# Interface edits in an antibody Fv designed against a Cutibacterium protein

The target was the Cutibacterium protein annotated as pyrrolo-quinoline quinone, or one domain of it: MTWRISPNVAWTYDEDGVAVATVPDTQVYRLDSSGGIIWDAVAERPGATTDEIVADVAALIHVPADHICEDVISYLHHLESLGIVIARG

The starting Fv (numbered sequentially along each chain, with only binder residues marked VH or VL) was: VH: QVQLVQSGAEVKKPGSSVKVSCKASGYTFSIDVIHWVRQAPGQGLEWIGVIIFELGSAAYNQKFKGRATITADKSTSTAYMELSSLRSEDTAVYYCARVMVSRGRELIYEIVWGQGTLVTVSS VL: QIQLTQSPSSLSASVGDRVTITCSASSSTYAAYWYQQKPGKAPKAWIYKTSNLFSGVPSRFSGSGSGTDYTLTISSLQPEDFATYYCQQDDKSPSTFGGGTKVEIK

A model of the two together, with the target as the first chain:
């Protein structure tokens, strides 16, 4: 399963994290620091696998990947359910 | 600005336990992770475990199976590492290291080490 | 668990030399971290995620590698660079460190 940011969103960084707007319905979602880190991992490497995203997040926050794996996967599927990311595969 | 202050040196008998504290001060971060690492005299670095401060969940090096306990007290911004059934080979400087991450307009990423706590295990 | 083998274990070099330290993992890892430690001091974070320098680390330092092979390079050695350098993997539990590379003045 590979991941990328939806082509149907606009986004910006602010002091509190990432704000993401879905288009055309203009729903706005705010991602805190944890969500922003996961967003960065997807946005910086379009088409990355689930394992690659988990490894990238784990490496940044300096935690063994298996310790956070389930939380990252759950969050990716949450973003998918909001239309923020697209899963393929 | 950001500091980690560890508890003082300890001398322990074999078979006893030690609990080392690591108090964080300065600016607070959204993602805050505390590692525990030890260094025996003249030796390299050995990882004991890690705790995600916000969640209180810890992961351990299997080598310390059943002997190491890592905890965090959010109200005092203090992490603890307790090592039981001490042996002479547990004599080392014990370090905590704090990984701090904040994603706002920019990514802020810092790692700070405590000053170390010498634990000496001898009869 | 993943063993990290650092090479060389020690080296002597002159100011201005190009120095390369290697870290070989027993199985594939996502990234490596590097630390500098001077005698009697706590380690300092030097490089994260293989190639990213922490703030305050001089630009003569660089990191590279992937999979099982990682390197730390000092392009022109300076007097303040004489220290022991450790690599770390944090991909698989338990996290492990290399045995260290002591860089000494020739």
């Amino acid at each position: 399963m590979t991941w990328r940011i939806s082509p149907n969103v606009a986004w910006t960084y602010d002091e509190d994290g990432v704000a993401v707007a879905t288009v055309p319905d203009t729903q706005v979602y705010r991602l805190d620091s944890s969500g922003g880190i996961i967003w960065d991992a997807v946005a910086e490497r379009p088409g990355a696998t689930t394992d690659e995203i988990v490894a990238d997040v784990a490496a940044l926050i300096h935690v063994p990947a298996d310790h956070i794996c389930e939380d990252v996967i759950s969050y990716l599927h949450h973003l998918e359910s909001l239309g923020i990311v697209i899963a393929r595969g | 600005q950001v500091q980690l202050v560890q508890s003082g040196a300890e001398v322990k008998k074999p078979g006893s336990s030690v609990k080392v504290s690591c108090k964080a001060s300065g600016y607070t971060f959204s993602i805050d992770v505390i590692h525990w690492v030890r260094q025996a005299p003249g030796q390299g670095l050995e990882w004991i475990g890690v705790i995600i401060f916000e969640l209180g969940s810890a992961a351990y090096n299997q080598k310390f199976k059943g002997r190491a306990t890592i905890t965090a007290d959010k109200s005092t911004s203090t992490a603890y590492m307790e090592l039981s059934s001490l042996r002479s080979e547990d004599t080392a400087v014990y370090y905590c290291a704090r990984v701090m991450v904040s994603r706002g307009r920019e990514l802020i990423y810092e790692i700070v080490w405590g000053q170390g706590t010498l634990v000496t295990v001898s009869s | 668990q993943i063993q990290l083998t650092q090479s060389p274990s020690s080296l002597s070099a002159s100011v201005g030399d190009r120095v390369t330290i290697t870290c070989s993992a027993s199985s594939s890892t996502y990234a490596a971290y590097w630390y500098q430690q001077k005698p009697g001091k706590a380690p300092k974070a030097w490089i994260y995620k293989t190639s990213n320098l922490f703030s305050g680390v001089p630009s003569r330092f660089s990191g590279s590698g992937s999979g099982t092979d990682y390197t730390l390079t000092i392009s022109s050695l300076q007097p303040e660079d004489f220290a022991t350098y450790y690599c770390q993997q944090d991909d698989k539990s338990p996290s492990t460190f290399g045995g260290g590379t002591k860089v000494e003045i020739k």

All structures and effects on binding were predicted by computation, and none was measured.

## Variant 1

The starting design with VH A59T, VH R103V and VL Y33T was predicted to bind more weakly, and it remained the parent in its unedited form. In CDR-H3, VH R103 had formed a salt bridge with target D40 and a backbone hydrogen bond to S33. Valine lost both, although it still lay against Y13 and gained a backbone bond to G17. VL T33 lacked the tyrosine's hydrogen bond to the target A59 backbone. These losses probably outweighed a new hydrogen bond from VH T59 to H67.

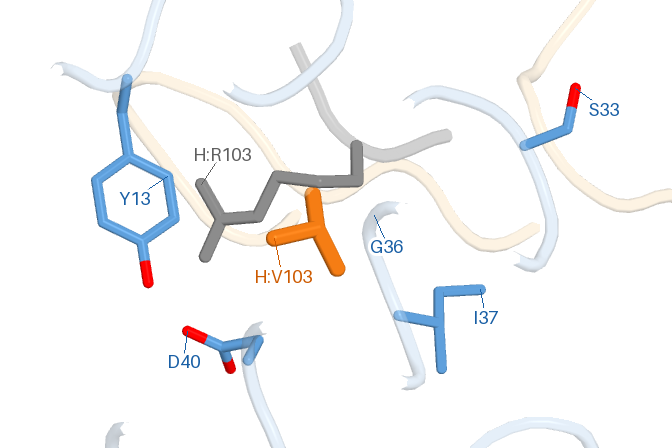
VH R103V is shown with target Y13, S33, I37 and D40, with the old side chain gray, the new one orange and target residues blue. Throughout, dashed lines are the polar contacts of just the one model drawn; the text follows the consensus of the predictions, so the two can differ.

## Variant 2

Combining VH Y109R with VL D90T gave a better predicted binder, which became the parent. VH R109 in CDR-H3 preserved the tyrosine's packing and hydrogen bond at target L60. In CDR-L3, VL T90 stayed against H62 but, in this model, lacked the aspartate's hydrogen bond to it and its contact with V63. The contacts did not clearly explain the gain. Removing a carboxylate near nonpolar V63, or adding positive charge against an acidic target, may have helped.

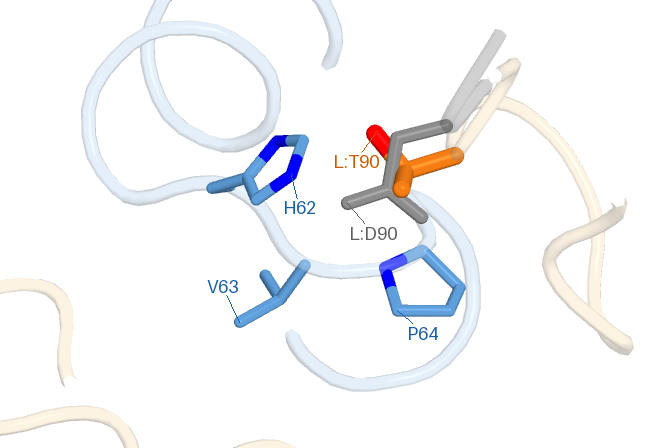
VL D90T is shown beside target H62, V63 and P64.

## Variant 3

With VH I31V, VH S57I and VH R103Y, predicted binding was much weaker, and the edits were dropped. No reliable complex was obtained, so the new contacts were unknown. In the parent, VH I31 in CDR-H1 rested against target S33, I37 and I61, and VH S57 in CDR-H2 bonded to H67. Shortening the first, enlarging the second or removing the charge that paired VH R103 with D40 could each have contributed.

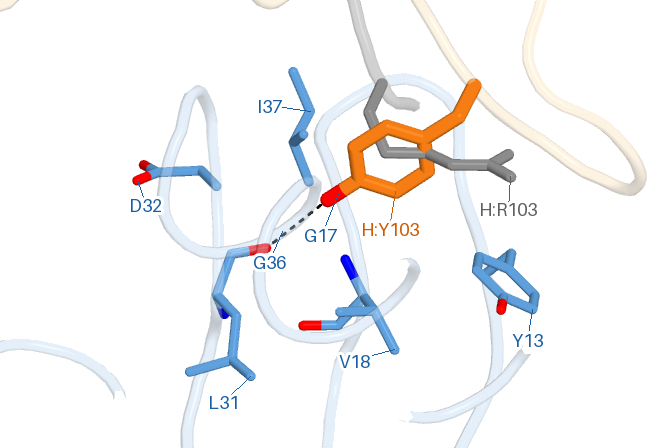
VH R103Y is shown with target Y13, G17, G36 and I37.

## Variant 4

The variant carrying VH V99F and VL K92G was expected to be a far weaker binder and was set aside. VH F99 in CDR-H3 met target I61 and H62, as valine had, while VL position 92 still only grazed P64. However, VH V33 lost contact with V63, and VH R109 lost its hold on L60. The larger ring may have displaced its neighbours, or glycine may have loosened CDR-L3.

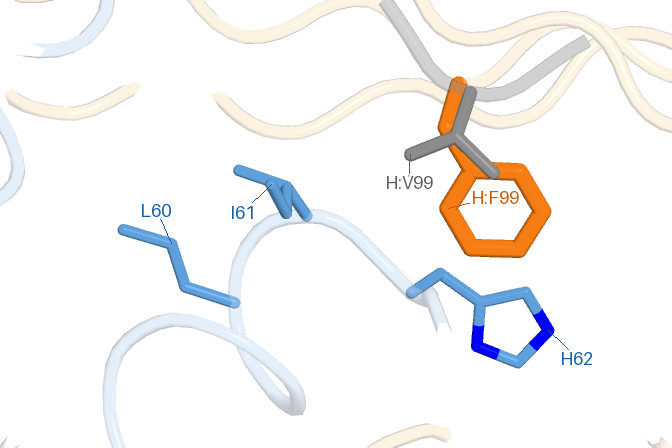
VH V99F is shown next to target L60, I61 and H62.

## Variant 5

VH V33E together with VL Y30F produced a much poorer predicted binder, leaving the parent unchanged. The Fv could not be placed on the target with confidence. VH V33 in CDR-H1 had touched target V63, a nonpolar partner ill suited to a carboxylate. VL Y30 in CDR-L1 had hydrogen-bonded to R45 and D56, which a phenylalanine side chain cannot do. Either edit could have been responsible.

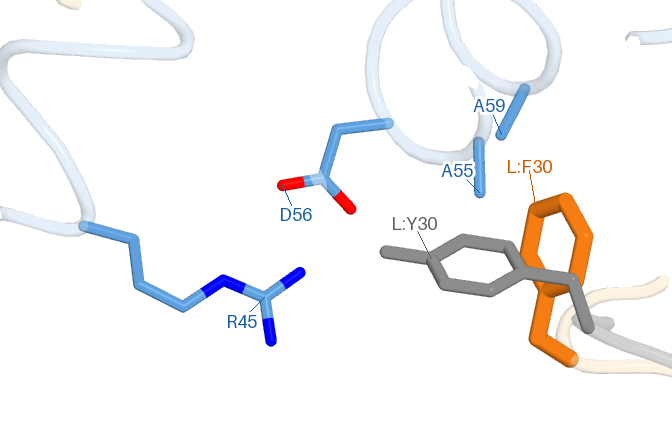
VL Y30F is shown with target R45, A55, D56 and A59.

## Variant 6

After the edits VH V33F and VL D91V, the Fv was predicted to bind far more weakly, and neither was kept. Its bound position was again uncertain. Phenylalanine may have been too large for the space VH V33 occupied beside target V63. VL D91 had bonded to A65 through its backbone, which valine could also do in principle, although a branched side chain might have altered the loop.

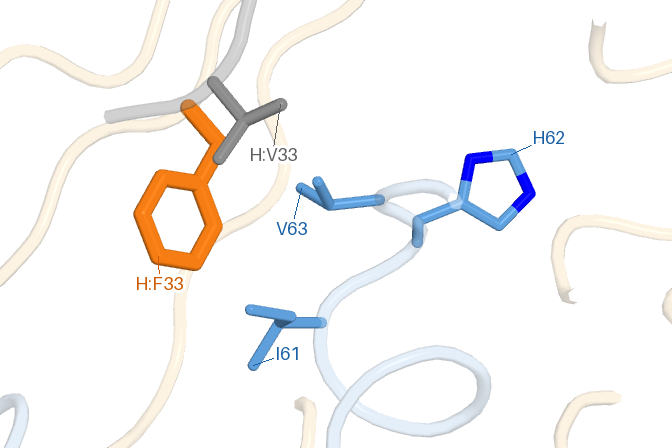
VH V33F is shown beside target I61, H62 and V63.

## Variant 7

Predicted binding was weaker with VH S57T and VH L107W, so the parent was retained. VH T57 preserved the backbone hydrogen bond to target H67. In CDR-H3, VH W107 kept the leucine's contact with L60 and extended to I37 and D40. Meanwhile, VH R103 lost its contacts with S33 and G36, suggesting that the indole competed with the arginine for the same helix surface.

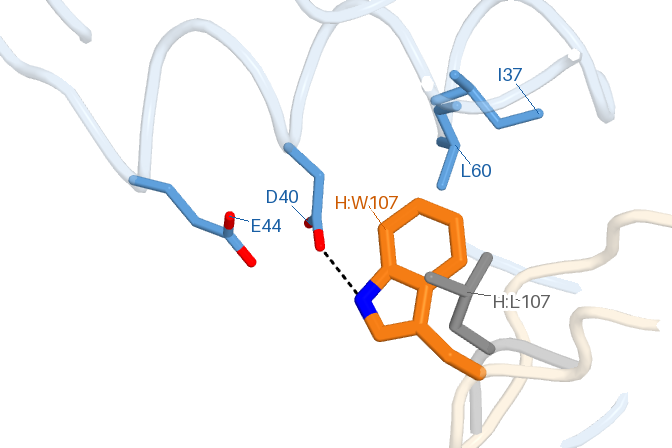
VH L107W is shown among target I37, D40, E44 and L60.

## Variant 8

Pairing VH L55G with VH R103K made predicted binding much weaker, and both were discarded. VH K103 retained the salt bridge to target D40 and the backbone bond to S33, but contacted I37 in place of Y13. VH G55 gave up a marginal contact with D71 and may have made CDR-H2 more flexible. Preserving the salt bridge was therefore not enough in this combination.

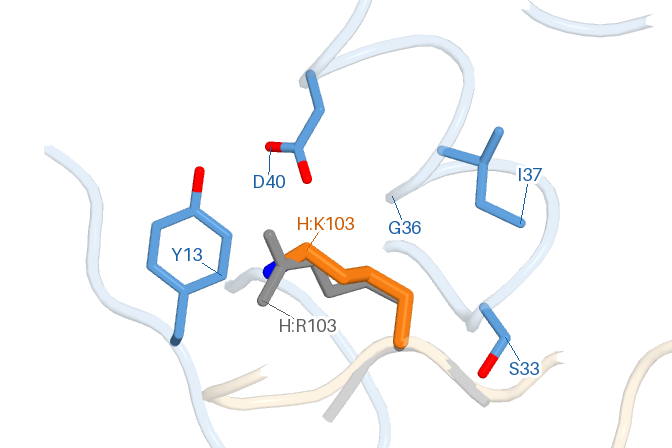
VH R103K is shown with target Y13, S33, G36, I37 and D40.

## Variant 9

The Fv with VH S102K and VL F54Q was predicted to bind more tightly and became the new parent. VH K102 in CDR-H3 only brushed target E15 and S33, where serine had brushed S33. VL position 54 in CDR-L2 made no lasting contact before or after, and VL Y35 lost its hydrogen bond to H62. Direct contacts thus offered little explanation, although longer-range attraction between lysine and the acidic loop from D14 to D16 was plausible.

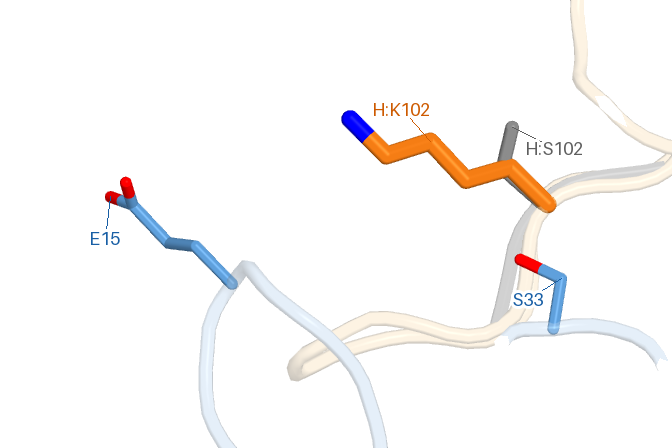
VH S102K is shown near target E15 and S33.

## Variant 10

Introducing VH K102Q and VH R103N yielded a poorer predicted binder, which was not carried forward. VH Q102 gained a hydrogen bond to target S33, and VH N103 bonded to D40 and the G36 backbone. However, the salt bridge and the contact with Y13 disappeared. Neutral hydrogen bonds apparently did not make up for positive charge and reach on this acidic surface.

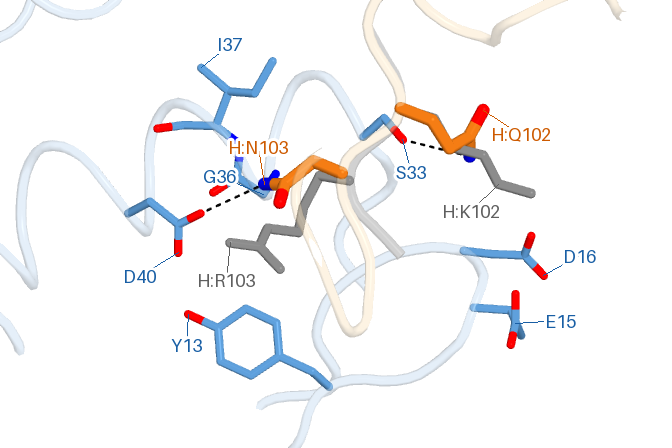
VH R103N and VH K102Q are shown with target Y13, E15, S33, G36 and D40.

## Variant 11

The adjacent CDR-H2 edits VH S57L and VH A58Q led to weaker predicted binding, and the parent stood. Serine had hydrogen-bonded to target H67 through both backbone and side chain, whereas leucine only skimmed H67 and D71. VH Q58 lost the alanine's faint contact with H67. A small polar residue seemed better matched to this histidine, although the edits were not separated.

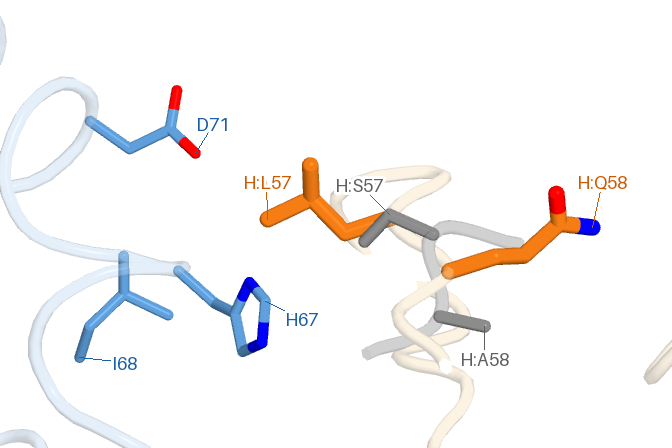
VH S57L and VH A58Q are shown beside target H67, I68 and D71.

## Variant 12

With VH V33K and VH R109L, the design was expected to be a much weaker binder and was rejected. VH K33 contacted target I61 as well as V63, but brought a charge to these nonpolar side chains, probably at a cost in lost hydration. VH L109 lacked the hydrogen bond to the L60 backbone that both tyrosine and arginine had supplied. The salt bridge from VL K49 to D56 was also lost.

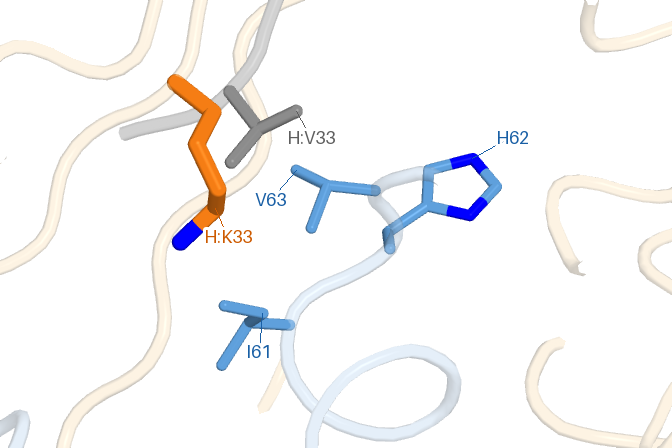
VH V33K is shown with target I61, H62 and V63.

## Variant 13

The combination of VH V101Y, VL T90L and VL D91Y was predicted to bind much more weakly and was not adopted. VH Y101 replaced glancing contacts with packing against target I37, L60 and I61 and hydrogen bonds to the L60 and I61 backbones. Both VL residues added contact with A65. However, VL L90 lost the hydrogen bond that threonine made to H62 in this parent, and VH I31 separated from I61. The bulkier residues may have made their contacts at the expense of the existing fit.

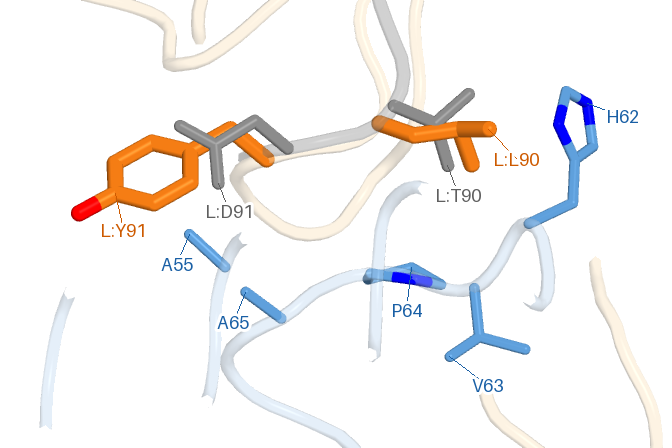
VL T90L and VL D91Y are shown with target H62, V63, P64 and A65.

## Variant 14

VH V33K, this time with VH R103Q, gave a far poorer predicted binder, and the parent was kept. VH K33 again lay against target I61 and V63, while VH Q103 reduced the D40 salt bridge to a hydrogen bond and lost Y13. As in variant 12, the VL K49 salt bridge to D56 and the VH S57 backbone bond to H67 disappeared. This recurrence suggested that the new lysine disturbed the seating of the whole Fv.

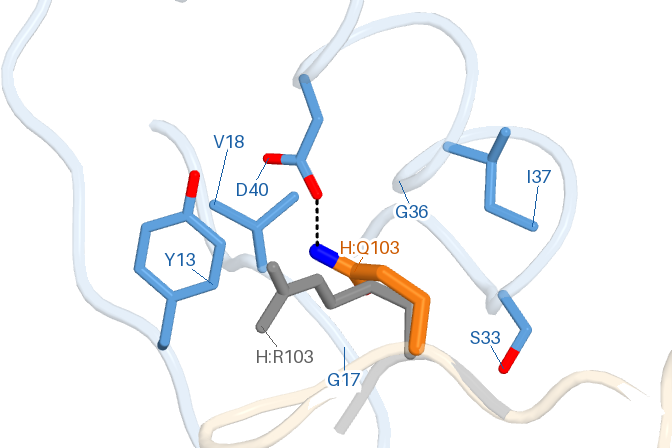
VH R103Q is shown with target Y13, S33, G36 and D40.

## Variant 15

For VH R103S with VL T90N, predicted binding was far weaker, so neither edit was retained. VH S103 kept only the arginine's contact with target G36, giving up Y13, S33 and D40. VL N90 preserved the threonine's contacts and added hydrogen bonds to the H62 and A65 backbones. Those additions apparently could not offset the losses in CDR-H3 and at H67, where VH I52 lost its packing and VH S57 its backbone bond.

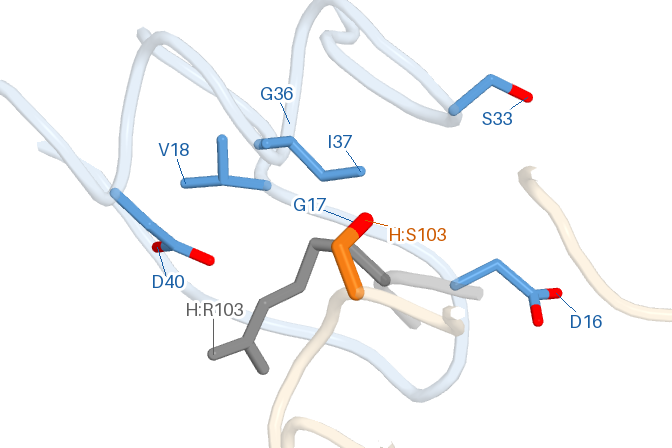
VH R103S is shown near target S33, G36, I37 and D40.

## Variant 16

Together, VH I34M, VH E54Q and VL P94S gave stronger predicted binding, and all were carried forward. Neither VH position contacted the target consistently before or after, and VL S94 only came to graze P64. Elsewhere, VH A59 gained contact with P64, VH V101 settled against I61, and VL K92 formed a backbone bond with A65, while some contacts with S33 and H62 were lost. The benefit was probably indirect, through loop positioning or reduced negative charge, and could not be assigned to one edit.

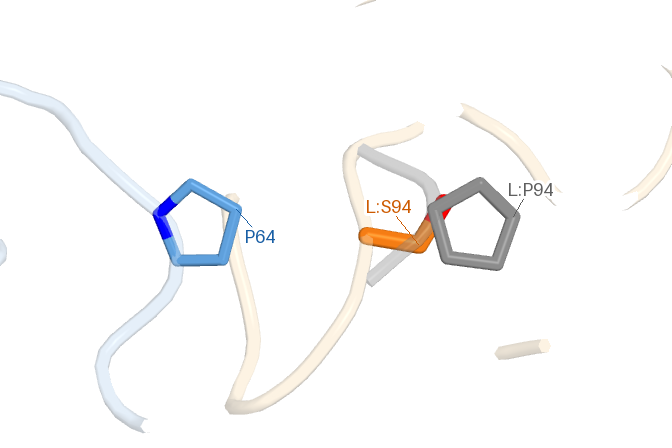
VL P94S is shown beside target P64.

## Variant 17

The variant with VH K102R and VL Y33L was expected to be a much weaker binder than the parent and was dropped. VH R102 gained a hydrogen bond to the target E15 backbone. VL L33 in CDR-L1 still touched H62 but lost the tyrosine's packing and hydrogen bond at target A59. Threonine had lost the same interactions in variant 1, suggesting that the tyrosine's reach and hydroxyl mattered.

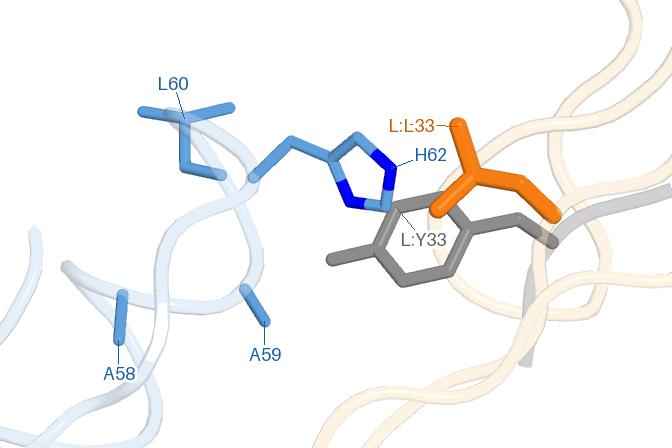
VL Y33L is shown with target A58, A59, L60 and H62.

## Final design and target preferences

Variant 16 was the best design and was predicted to bind far more tightly than the starting Fv. It carried VH I34M, VH E54Q, VH S102K, VH Y109R, VL F54Q, VL D90T and VL P94S.

Its sequence was: VH: QVQLVQSGAEVKKPGSSVKVSCKASGYTFSIDVMHWVRQAPGQGLEWIGVIIFQLGSAAYNQKFKGRATITADKSTSTAYMELSSLRSEDTAVYYCARVMVKRGRELIREIVWGQGTLVTVSS VL: QIQLTQSPSSLSASVGDRVTITCSASSSTYAAYWYQQKPGKAPKAWIYKTSNLQSGVPSRFSGSGSGTDYTLTISSLQPEDFATYYCQQTDKSSSTFGGGTKVEIK

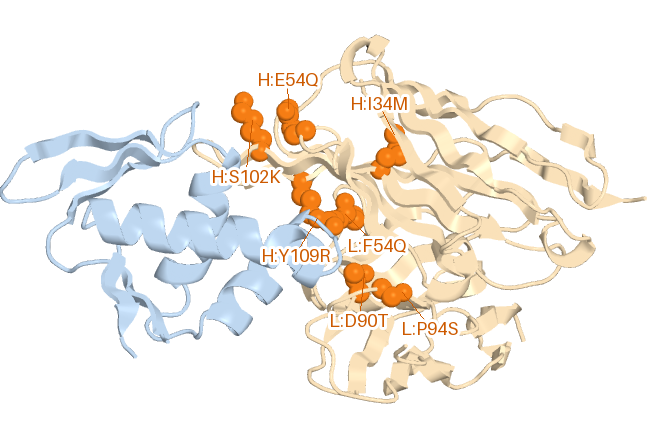
The final complex is shown with the target pale blue, the binder pale orange and side chains that differ from the start as orange spheres.

Because edits were always made in groups, the preferences at individual positions remained inferences. The predictions favored arginine at VH 103, the only residue tried there that was seen both to reach target Y13 and to form a salt bridge with D40. Around I61, H62 and V63, they favored the aliphatic VH I31, VH V33, VH V99 and VH V101, together with the small polar VL T90. Hydrogen-bonding side chains were preferred at VH 57 (serine, facing H67) and VH 109 (arginine or tyrosine, facing the L60 backbone). VL Y30, VL Y33 and VL K49 supplied aromatic packing, hydrogen bonds and positive charge to the target helix bearing D56 and A59.

The predicted gains left this core largely in place, and each made the Fv's net charge more positive. The predictions argued against charge at VH 33, bulky substitutions within the interface, and trading the VH R103 salt bridge or the VL tyrosines for extra contacts elsewhere.